Changing an antibody Fv against the WSC domain of ARB_07870

The target is the WSC domain of the WSC domain-containing protein ARB_07870 from Arthroderma benhamiae.

Target sequence: GYNYTGCYSDSPSNRTLSGSFTYNEKMTVELCASFCNGTKYFGVEYFSECYCGANMFPGSTIQPESDCGFFFSANKTQHCGGSNRINIYTKL

Starting Fv, numbered sequentially along each chain: VH: QVQLVQSGAEVKKPGASVKVSCKAFGYTYTHYAIHWVRQAPGQGLEWVGWIVMGRDRTKYAQKFQGRVTMTRDTSISTAYMELSRLRSDDTAVYYCARLILIEEGLSYFVWGQGTMVTVSS VL: DIQMTQSPSSVSASVGDRVTIACRASQDVFDFLNWYQQRPGKAPQLLIYAADNLESGVPSRFSGSGSGTDFTLTINSLQPEDFATYYCQQDFTGLLTFGGGTKLEIK

Backbone model:
């Protein structure tokens, strides 16, 4: 499994997780975990986005949880980062 | 109700390009993708790619990588698919489609009417 | 890209028959498997989503089963309006991949 690590800064020019990427209107934390299975980190952002990575960009910084208040389009009970904010999960 | 209306039929010669439009009508979410799917005569459905409206993101099936470009103009709620270096086996009906989420776990696609593209010499 | 294999490619059957259609994914797609019906000259219409859930308005004679890589669509007691082509389609990866289709014809 994966444990939640925090809300981190993110941007198109300085992606926190630069491995695989997908968009899926049915995205959830669980779907992203499945998609990124085998990588150390996954992150969710902006209603429907999923990022995988072996490493985090060193310039990404932890942010207040209130900055990561977007919910998935497919699951309104789960947060999925925000505008230029990513919720990061770390493999146990 | 969301509706997708596509541009009209096209006849092209081999080596040319075609650009098909897909205009969305009705109330829509701001964070959705337009998918493009084609169907050659007597053949099955083949996914070409998607473009996310509102974020400049695209994904193409490997078969079309390098020949397809998807763009959008959000001011008129229109997505475009351009296919270059056309061959006779690109003859197909090209559909745009959009996934609509109704409830948690429930969804359906809205399909455009299709655009016939014929490639012949 | 994920490959989706349907079998059979066509079936001849009579009104009242039971028909099963198989779909296999080249890798695990969990339950992210949909079934579509396409009548001649029409766009595809969703029948089953998430492997075994009926879309609203779809008759209960349609059912889906399976998970992972192997899936089945079953139509009990065929009706005249069921003669069409059926497609499976995965949406796990964010890409859409369709099976080759199964044409259901009246015997």
């Amino acid at each position: 499994g994966y444990n939640y690590t925090g809300c981190y800064s993110d941007s198109p020019s300085n992606r926190t997780l630069s491995g695989s990427f997908t968009y899926n209107e049915k995205m959830t934390v669980e779907l992203c975990a499945s998609f990124c299975n085998g990588t150390k980190y996954f992150g969710v952002e902006y209603f429907s986005e999923c990022y995988c990575g072996a490493n985090m960009f060193p310039g990404s910084t932890i942010q207040p949880e209130s900055d990561c208040g977007f919910f998935f389009s497919a699951n309104k009970t789960q947060h999925c980062g925000g505008s230029n904010r990513i919720n990061i999960y770390t493999k146990l | 109700q969301v509706q997708l209306v596509q541009s009209g039929a096209e006849v092209k010669k081999p080596g040319a390009s075609v650009k098909v439009s897909c205009k969305a009508f009705g109330y829509t979410y701001t964070h959705y993708a337009i998918h493009w799917v084609r169907q050659a005569p007597g053949q099955g459905l083949e996914w070409v790619g998607w473009i996310v409206m509102g974020r400049d993101r695209t994904k193409y099936a490997q078969k079309f990588q390098g020949r397809v470009t998807m763009t959008r103009d959000t001011s008129i709620s229109t997505a475009y698919m351009e296919l270059s270096r056309l061959r006779s086996d690109d003859t197909a009906v090209y559909y745009c489609a959009r996934l609509i989420l109704i409830e948690e776990g429930l969804s359906y696609f809205v399909w455009g009417q299709g655009t016939m593209v014929t490639v012949s010499s | 890209d994920i490959q989706m294999t349907q079998s059979p490619s066509s079936v001849s059957a009579s009104v009242g028959d039971r028909v099963t259609i198989a779909c296999r994914a080249s890798q695990d797609v969990f339950d992210f498997l949909n079934w579509y019906q396409q009548r001649p000259g029409k766009a595809p219409q969703l029948l089953i989503y998430a492997a075994d859930n009926l879309e609203s308005g779809v008759p209960s004679r349609f059912s889906g089963s399976g998970s992972g890589t192997d899936f089945t669509l079953t139509i009990n007691s065929l009706q005249p309006e069921d003669f069409a082509t059926y497609y499976c389609q995965q949406d796990f990866t964010g890409l859409l991949t369709f099976g080759g289709g199964t044409k259901l014809e009246i015997k």

All structures, and every gain or loss in binding, are computed predictions that no experiment has checked.

Design 1 puts leucine in place of H:Arg57 and proline in place of H:Glu104 (H: and L: mark the binder's heavy and light chains; unprefixed residues are the target's). The arginine, in CDR-H2, rests on Phe21 and hydrogen-bonds to Tyr51 but lies near the positive Arg15. The glutamate, in CDR-H3, grazes Ala74 and Asn75. With these changes, predicted binding is stronger than for the starting Fv. H:Leu57 contacts Phe21 and Glu49, and H:Leu101 gains Ala74. Relief of charge repulsion may explain the gain, although neither change is isolated. This becomes the parent, the base for new designs until one improves on it.

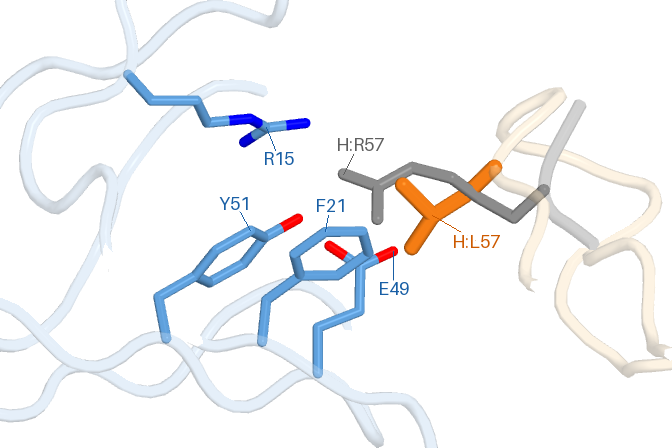
Leucine (orange) in place of H:Arg57 (gray), with the target's Arg15, Phe21, Glu49 and Tyr51 (blue). Throughout, dashed lines are the polar contacts of just the one model drawn; the discussion ignores those that don't recur across predictions.

Design 2 puts asparagine in place of H:His31, which lies against Tyr46 and Phe47 from CDR-H1, and glutamate in place of H:Pro104, which grazes Ala74. Relative to the parent, the modelled interaction is neither stronger nor weaker. H:Asn31 keeps only Tyr46, and some contacts elsewhere lapse. Neither the histidine nor the proline appears essential, which points to the leucine in design 1.

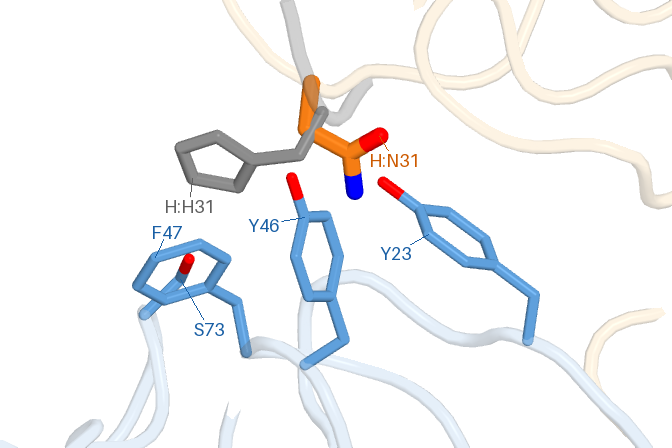
Asparagine in place of H:His31, with Tyr23, Tyr46, Phe47 and Ser73.

Design 3 pairs glutamate in place of H:Pro104 with serine in place of L:Thr93, a CDR-L3 residue that touches Phe35 and makes a backbone hydrogen bond to Thr22. The pair seems to leave predicted affinity intact. Serine loses Phe35 but keeps the backbone bond, so threonine's methyl group probably adds little.

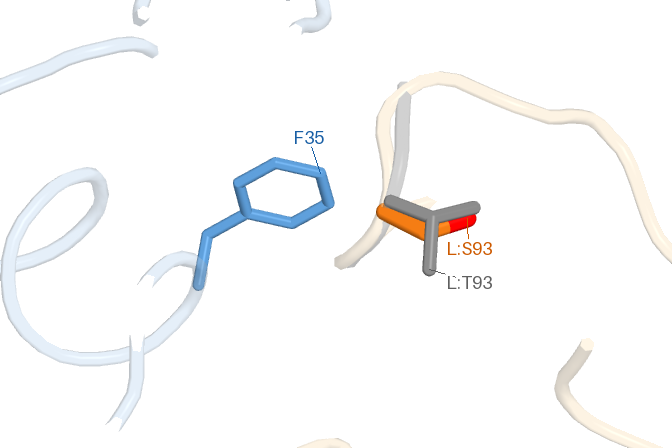
Serine in place of L:Thr93, with Phe35.

Design 4 puts tyrosine in place of H:Arg55, histidine in place of H:Leu99 and aspartate in place of H:Pro104. The arginine, in CDR-H2, sits near Arg15 but forms salt bridges with Glu45 and Glu49 and leans on Tyr46; the leucine touches Glu25. The predicted effect is that binding gets much weaker. H:Tyr55 hydrogen-bonds to Glu49 and H:His99 to Glu25, but these bonds may be poor substitutes for the salt bridges.

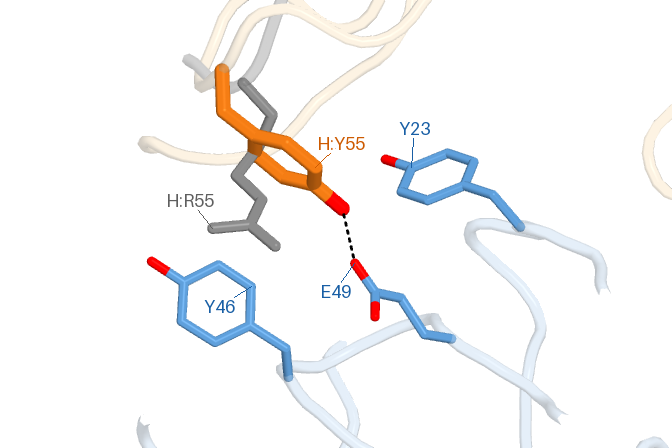
Tyrosine in place of H:Arg55, with Tyr23, Tyr46 and Glu49, the parent overlaid on the new pose.

Design 5 has methionine in place of H:His31, phenylalanine in place of H:Ala33 and threonine in place of L:Gly94. The alanine sits against Tyr23, and the glycine skims Thr22, Tyr23 and Asn24. In this variant, computed binding is much weaker than in the parent. No reliable bound arrangement emerges, so contacts cannot explain the loss, though enlarging two small residues beside Tyr23 could cause crowding.

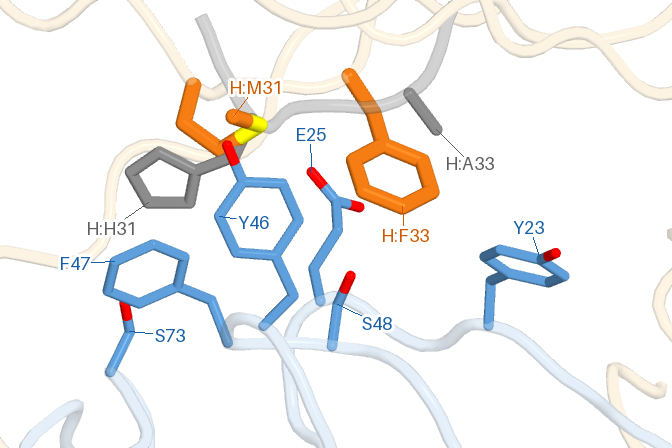
Methionine in place of H:His31 and phenylalanine in place of H:Ala33, with Tyr23, Glu25, Tyr46 and Phe47.

Design 6 puts lysine in place of H:Leu57 and methionine in place of both H:Lys59 and H:Leu101. H:Leu57 touches Phe21 and Glu49, H:Lys59 hydrogen-bonds to the Phe21 backbone, and H:Leu101 covers Ser73 and Ala74. With these changes, predicted binding is much weaker than for the parent. Positive charge returns beside Arg15, H:Met59 loses the hydrogen bond, H:Met101 trades Ser73 for Lys26, and H:Arg55 loses its Glu45 bridge. Any of these could contribute.

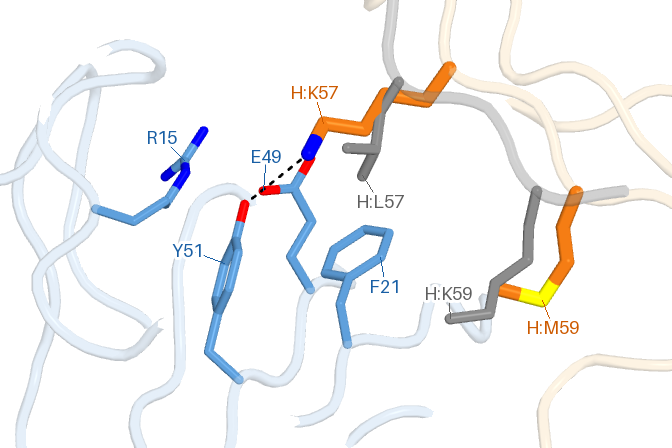
Lysine in place of H:Leu57 and methionine in place of H:Lys59, with Arg15, Phe21, Glu49 and Tyr51.

Design 7 puts arginine in place of H:His31 and serine in place of both L:Thr93 and H:Val52, a CDR-H2 residue resting on Tyr23. Relative to the parent, this makes the modelled interaction weaker. H:Arg31 retains Phe47 but not Tyr46, and H:Ser52 still touches Tyr23. Since design 3 tolerates L:Ser93, the heavy-chain changes are the likelier cause; serine may cover the Tyr23 ring less well than valine.

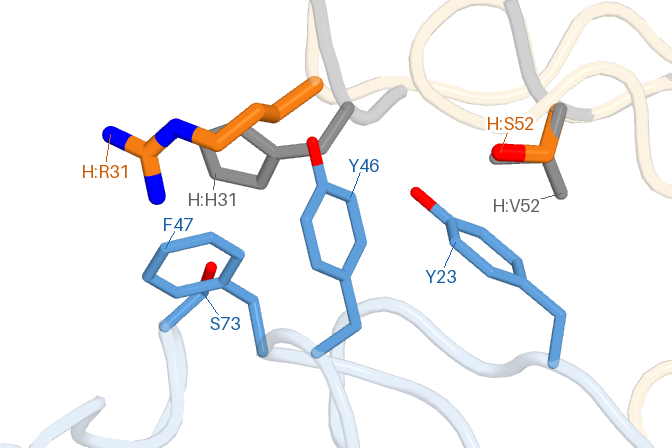
Arginine in place of H:His31 and serine in place of H:Val52, with Tyr23, Tyr46 and Phe47.

Design 8 has tryptophan in place of the salt-bridging H:Arg55 and tyrosine in place of H:Ser107, a CDR-H3 residue without a lasting target contact. The pair seems to diminish predicted affinity greatly. The complex is too uncertain to read contacts from, but tryptophan cannot supply the charge that pairs with Glu45 and Glu49.

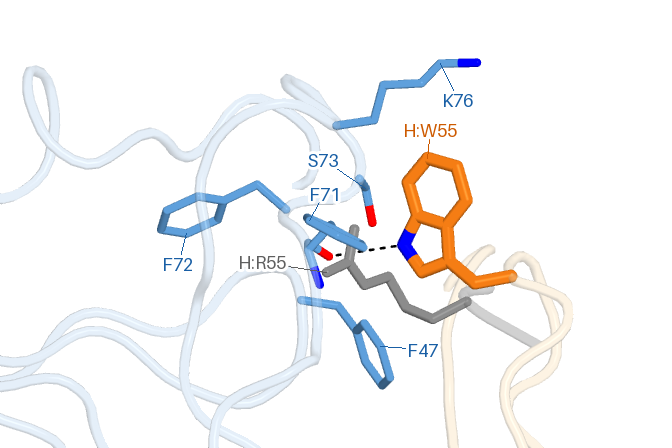
Tryptophan in place of H:Arg55, with Phe47, Phe71, Phe72 and Lys76, the parent overlaid on the new pose.

Design 9 puts asparagine in place of H:His31 and serine in place of both H:Tyr32 and L:Gly94, which each brush Tyr23. The expected effect is that binding gets much weaker. No dependable placement of the Fv is found. Design 2 tolerates the asparagine, so suspicion falls on one or both serines.

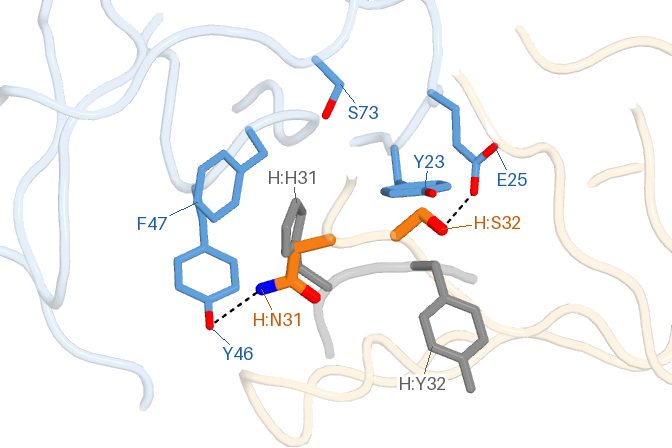
Asparagine in place of H:His31 and serine in place of H:Tyr32, with Tyr23, Glu25, Tyr46 and Phe47.

Design 10 combines asparagine in place of H:His31, serine in place of L:Thr93 and glycine in place of H:Val52, the neighbor of Tyr23. In this variant, computed binding is much weaker than in the parent. New backbone hydrogen bonds reach Tyr23 and Tyr46, but H:Gly52 loses hold of the target. The other two changes are tolerated elsewhere, so removing the side chain beside Tyr23 is the probable cost.

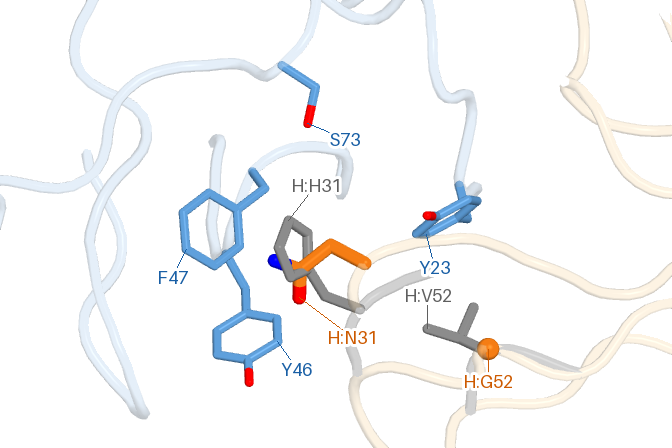
Asparagine in place of H:His31 and glycine in place of H:Val52, with Tyr23, Tyr46 and Phe47.

Design 11 puts phenylalanine in place of H:Ala33, valine in place of L:Gly94 and arginine in place of L:Asp91. The aspartate forms a salt bridge with Lys26 and a backbone hydrogen bond to Asn24. With these changes, predicted binding is much weaker than for the parent. The new contacts cannot be trusted, but repulsion from Lys26 and crowding near Tyr23 are both plausible.

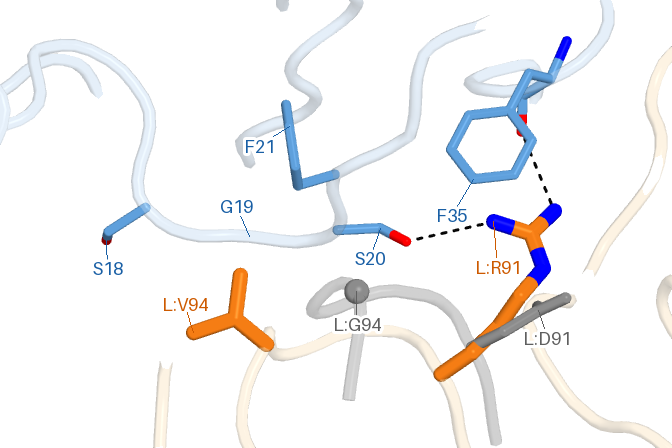
Arginine in place of L:Asp91 and valine in place of L:Gly94, with Ser20, Phe21 and Phe35, the parent overlaid on the new pose.

Design 12 puts aspartate in place of both H:His31, beside Tyr46 and Phe47, and L:Thr93, beside Thr22 and Phe35. Relative to the parent, the modelled interaction is about unchanged. L:Asp93 preserves threonine's contacts, while H:Asp31 keeps Tyr46 but approaches the like-charged Glu49. Both positions appear to accept a small acidic side chain.

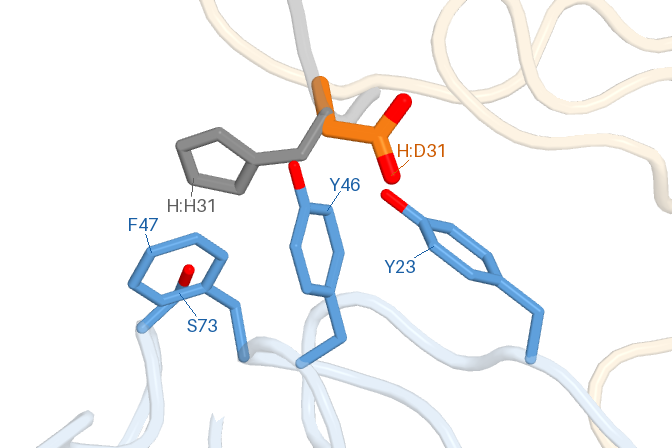
Aspartate in place of H:His31, with Tyr23, Tyr46, Phe47 and Ser73.

Design 13 has serine in place of L:Phe30, which touches Ser34 from CDR-L1, and tyrosine in place of L:Gly94, which skims Thr22 to Asn24. The pair seems to diminish predicted affinity sharply. The tyrosine presses against Tyr23, Asn24 and Glu25 and hydrogen-bonds to Glu25. However, L:Ser30 leaves the target, and L:Phe92 loses Ser34 and its backbone bond to Asn24. The new contacts may come at the expense of the light chain's existing fit.

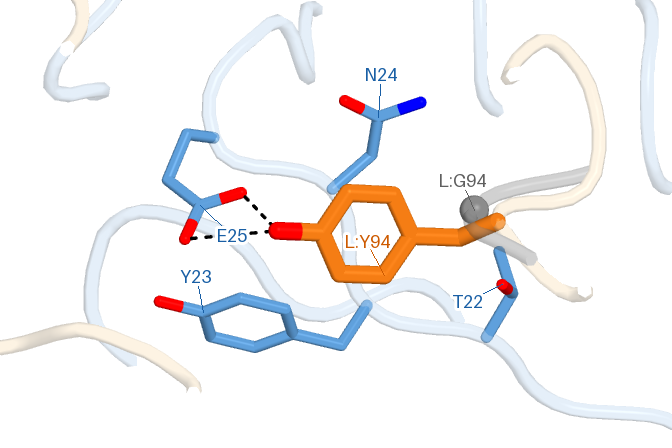
Tyrosine in place of L:Gly94, with Thr22, Tyr23, Asn24 and Glu25.

Design 14 puts tyrosine in place of H:Arg55, valine in place of H:Leu57 and threonine in place of H:Leu101. The old residues engage Glu45 and Glu49, Phe21, and the Ser73 loop, respectively. The predicted effect is that binding gets much weaker. The binding geometry is unresolved, though removal of the arginine's charge is again a candidate cause.

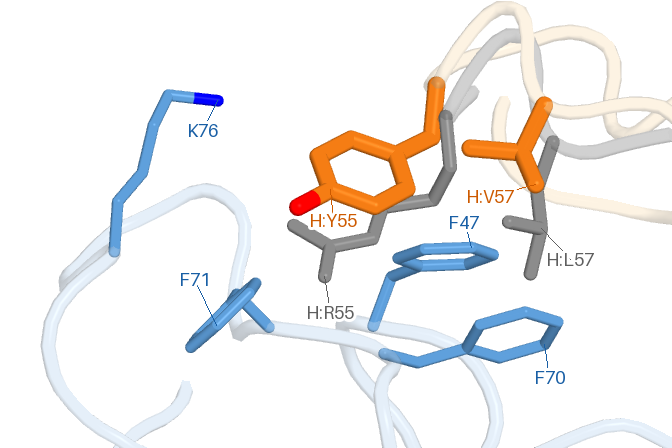
Tyrosine in place of H:Arg55 and valine in place of H:Leu57, with Phe47, Phe70, Phe71 and Lys76, the parent overlaid on the new pose.

Design 15 puts asparagine in place of H:His31, threonine in place of H:Val52 and glycine in place of H:Ser107. The histidine touches Tyr46 and Phe47, the valine Tyr23, and the serine nothing consistently. In this variant, computed binding is stronger than in the parent. H:Asn31 and H:Tyr32 now hydrogen-bond to Tyr23, H:Thr52 stays against it, and H:Leu101 gains Lys26, which H:Gly107 brushes. Threonine is branched like valine and may preserve the packing that design 10 loses, but no single change can be credited. This becomes the parent.

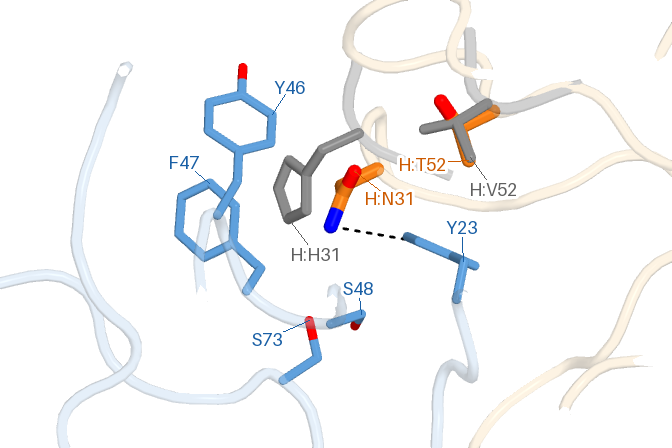
Asparagine in place of H:His31 and threonine in place of H:Val52, with Tyr23, Tyr46 and Phe47.

Design 16 has tyrosine in place of H:Asn31, phenylalanine in place of H:Thr58 and asparagine in place of L:Phe92. H:Asn31 engages Tyr23 and Phe47, H:Thr58 grazes Phe21, and L:Phe92 lies on the helix at Leu31 and Ser34. With these changes, predicted binding is much weaker than for the parent. H:Tyr31 hydrogen-bonds to Glu49 and L:Asn92 to Ser34, but the aromatic packing on the helix and the CDR-H1 backbone bonds to Tyr23 and Glu25 disappear, probably outweighing those gains.

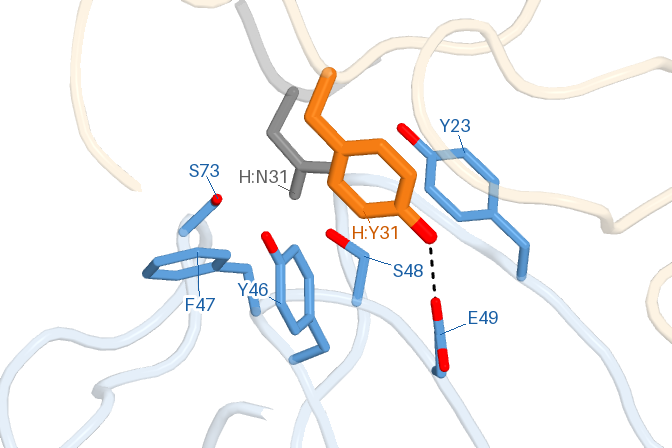
Tyrosine in place of H:Asn31, with Tyr23, Tyr46, Phe47 and Glu49.

Design 17 puts threonine in place of H:Asn31 and tryptophan in place of H:Gly105, which lightly touches Lys26 and Ala74. The pair seems to leave predicted affinity intact. H:Thr31 keeps Phe47 without bonding to Tyr23, and H:Trp105 reaches Thr28. The effects may cancel, or both may be small.

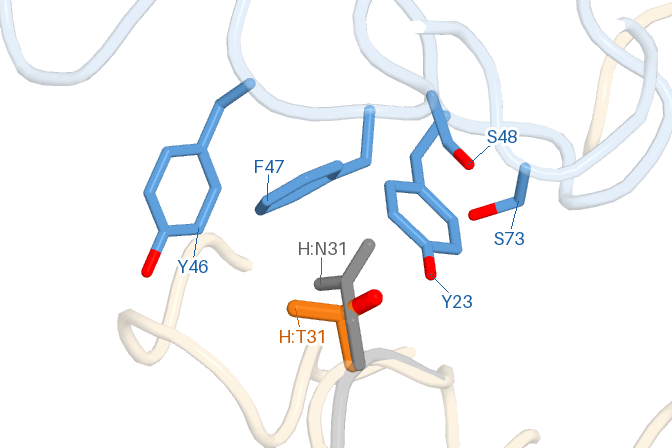
Threonine in place of H:Asn31, with Tyr23, Tyr46 and Phe47.

Design 18 puts serine in place of H:Tyr29, which has no regular target contact, glutamate in place of H:Pro104, near Ala74, and serine in place of L:Thr93, beside Thr22 and Phe35. The expected effect is that binding gets slightly stronger. The contacts do not explain why: H:Ser29 adds none, L:Ser93 loses Phe35, and H:Asn31 now bonds to Tyr23 only through the backbone. This becomes the parent.

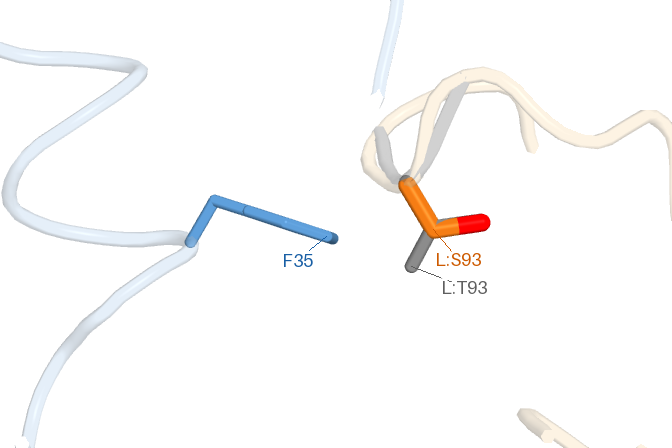
Serine in place of L:Thr93, with Phe35.

Design 19 has phenylalanine in place of H:Ala33, beside Tyr23 and Glu25, tryptophan in place of the salt-bridging H:Arg55, and tyrosine in place of H:Leu57, beside Phe21 and Glu49. Relative to the parent, this makes the modelled interaction much weaker. All three rings find contacts, but the H:Arg55 salt bridges vanish, as do the CDR-H1 backbone bonds to Tyr23, and H:Glu104 nears the like-charged Glu30. Lost charge pairing and excess bulk are likely reasons.

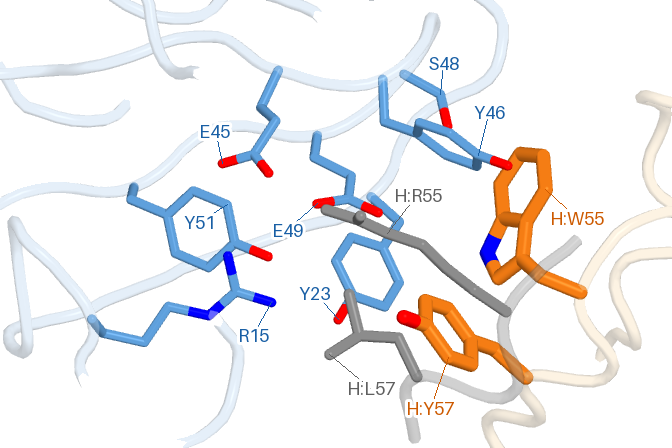
Tryptophan in place of H:Arg55 and tyrosine in place of H:Leu57, with Tyr23, Glu45, Tyr46 and Glu49.

The best overall is design 18, with a confidently modelled interface and much stronger predicted binding than the starting Fv. It carries H:Ser29, H:Asn31, H:Thr52, H:Leu57, H:Gly107 and L:Ser93, with the original H:Glu104 restored.

Final Fv: VH: QVQLVQSGAEVKKPGASVKVSCKAFGYTSTNYAIHWVRQAPGQGLEWVGWITMGRDLTKYAQKFQGRVTMTRDTSISTAYMELSRLRSDDTAVYYCARLILIEEGLGYFVWGQGTMVTVSS VL: DIQMTQSPSSVSASVGDRVTIACRASQDVFDFLNWYQQRPGKAPQLLIYAADNLESGVPSRFSGSGSGTDFTLTINSLQPEDFATYYCQQDFSGLLTFGGGTKLEIK

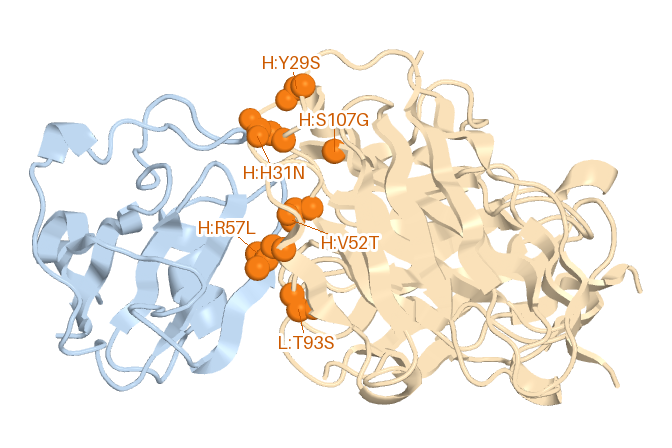
The final complex, with the target pale blue, the binder pale orange and the side chains that differ from the start as orange spheres.

The predictions favor a close fit around the target's Tyr23: a small H:Ala33, an aromatic H:Trp50, a branched threonine or valine at H:52, and CDR-H1 backbone bonds to Tyr23 and Glu25. They favor opposite charges, with H:Arg55 facing Glu45 and Glu49 and L:Asp91 facing Lys26, and an uncharged leucine at H:57, near Arg15. H:Lys59 bonds to the Phe21 backbone, H:Leu99 and H:Leu101 pack against the target's loops, and L:Phe30, L:Phe32 and L:Phe92 cover its helix. Small polar residues suit H:31 and L:93, and H:104 accepts proline or glutamate.

Because the changes come in groups, the cautions are inferences. The predictions disfavor an aromatic residue at H:55, positive charge at H:57 or L:91, bulk at H:33, a smaller residue at H:52, loss of the rings at L:30 or L:92, and every replacement tried for L:Gly94.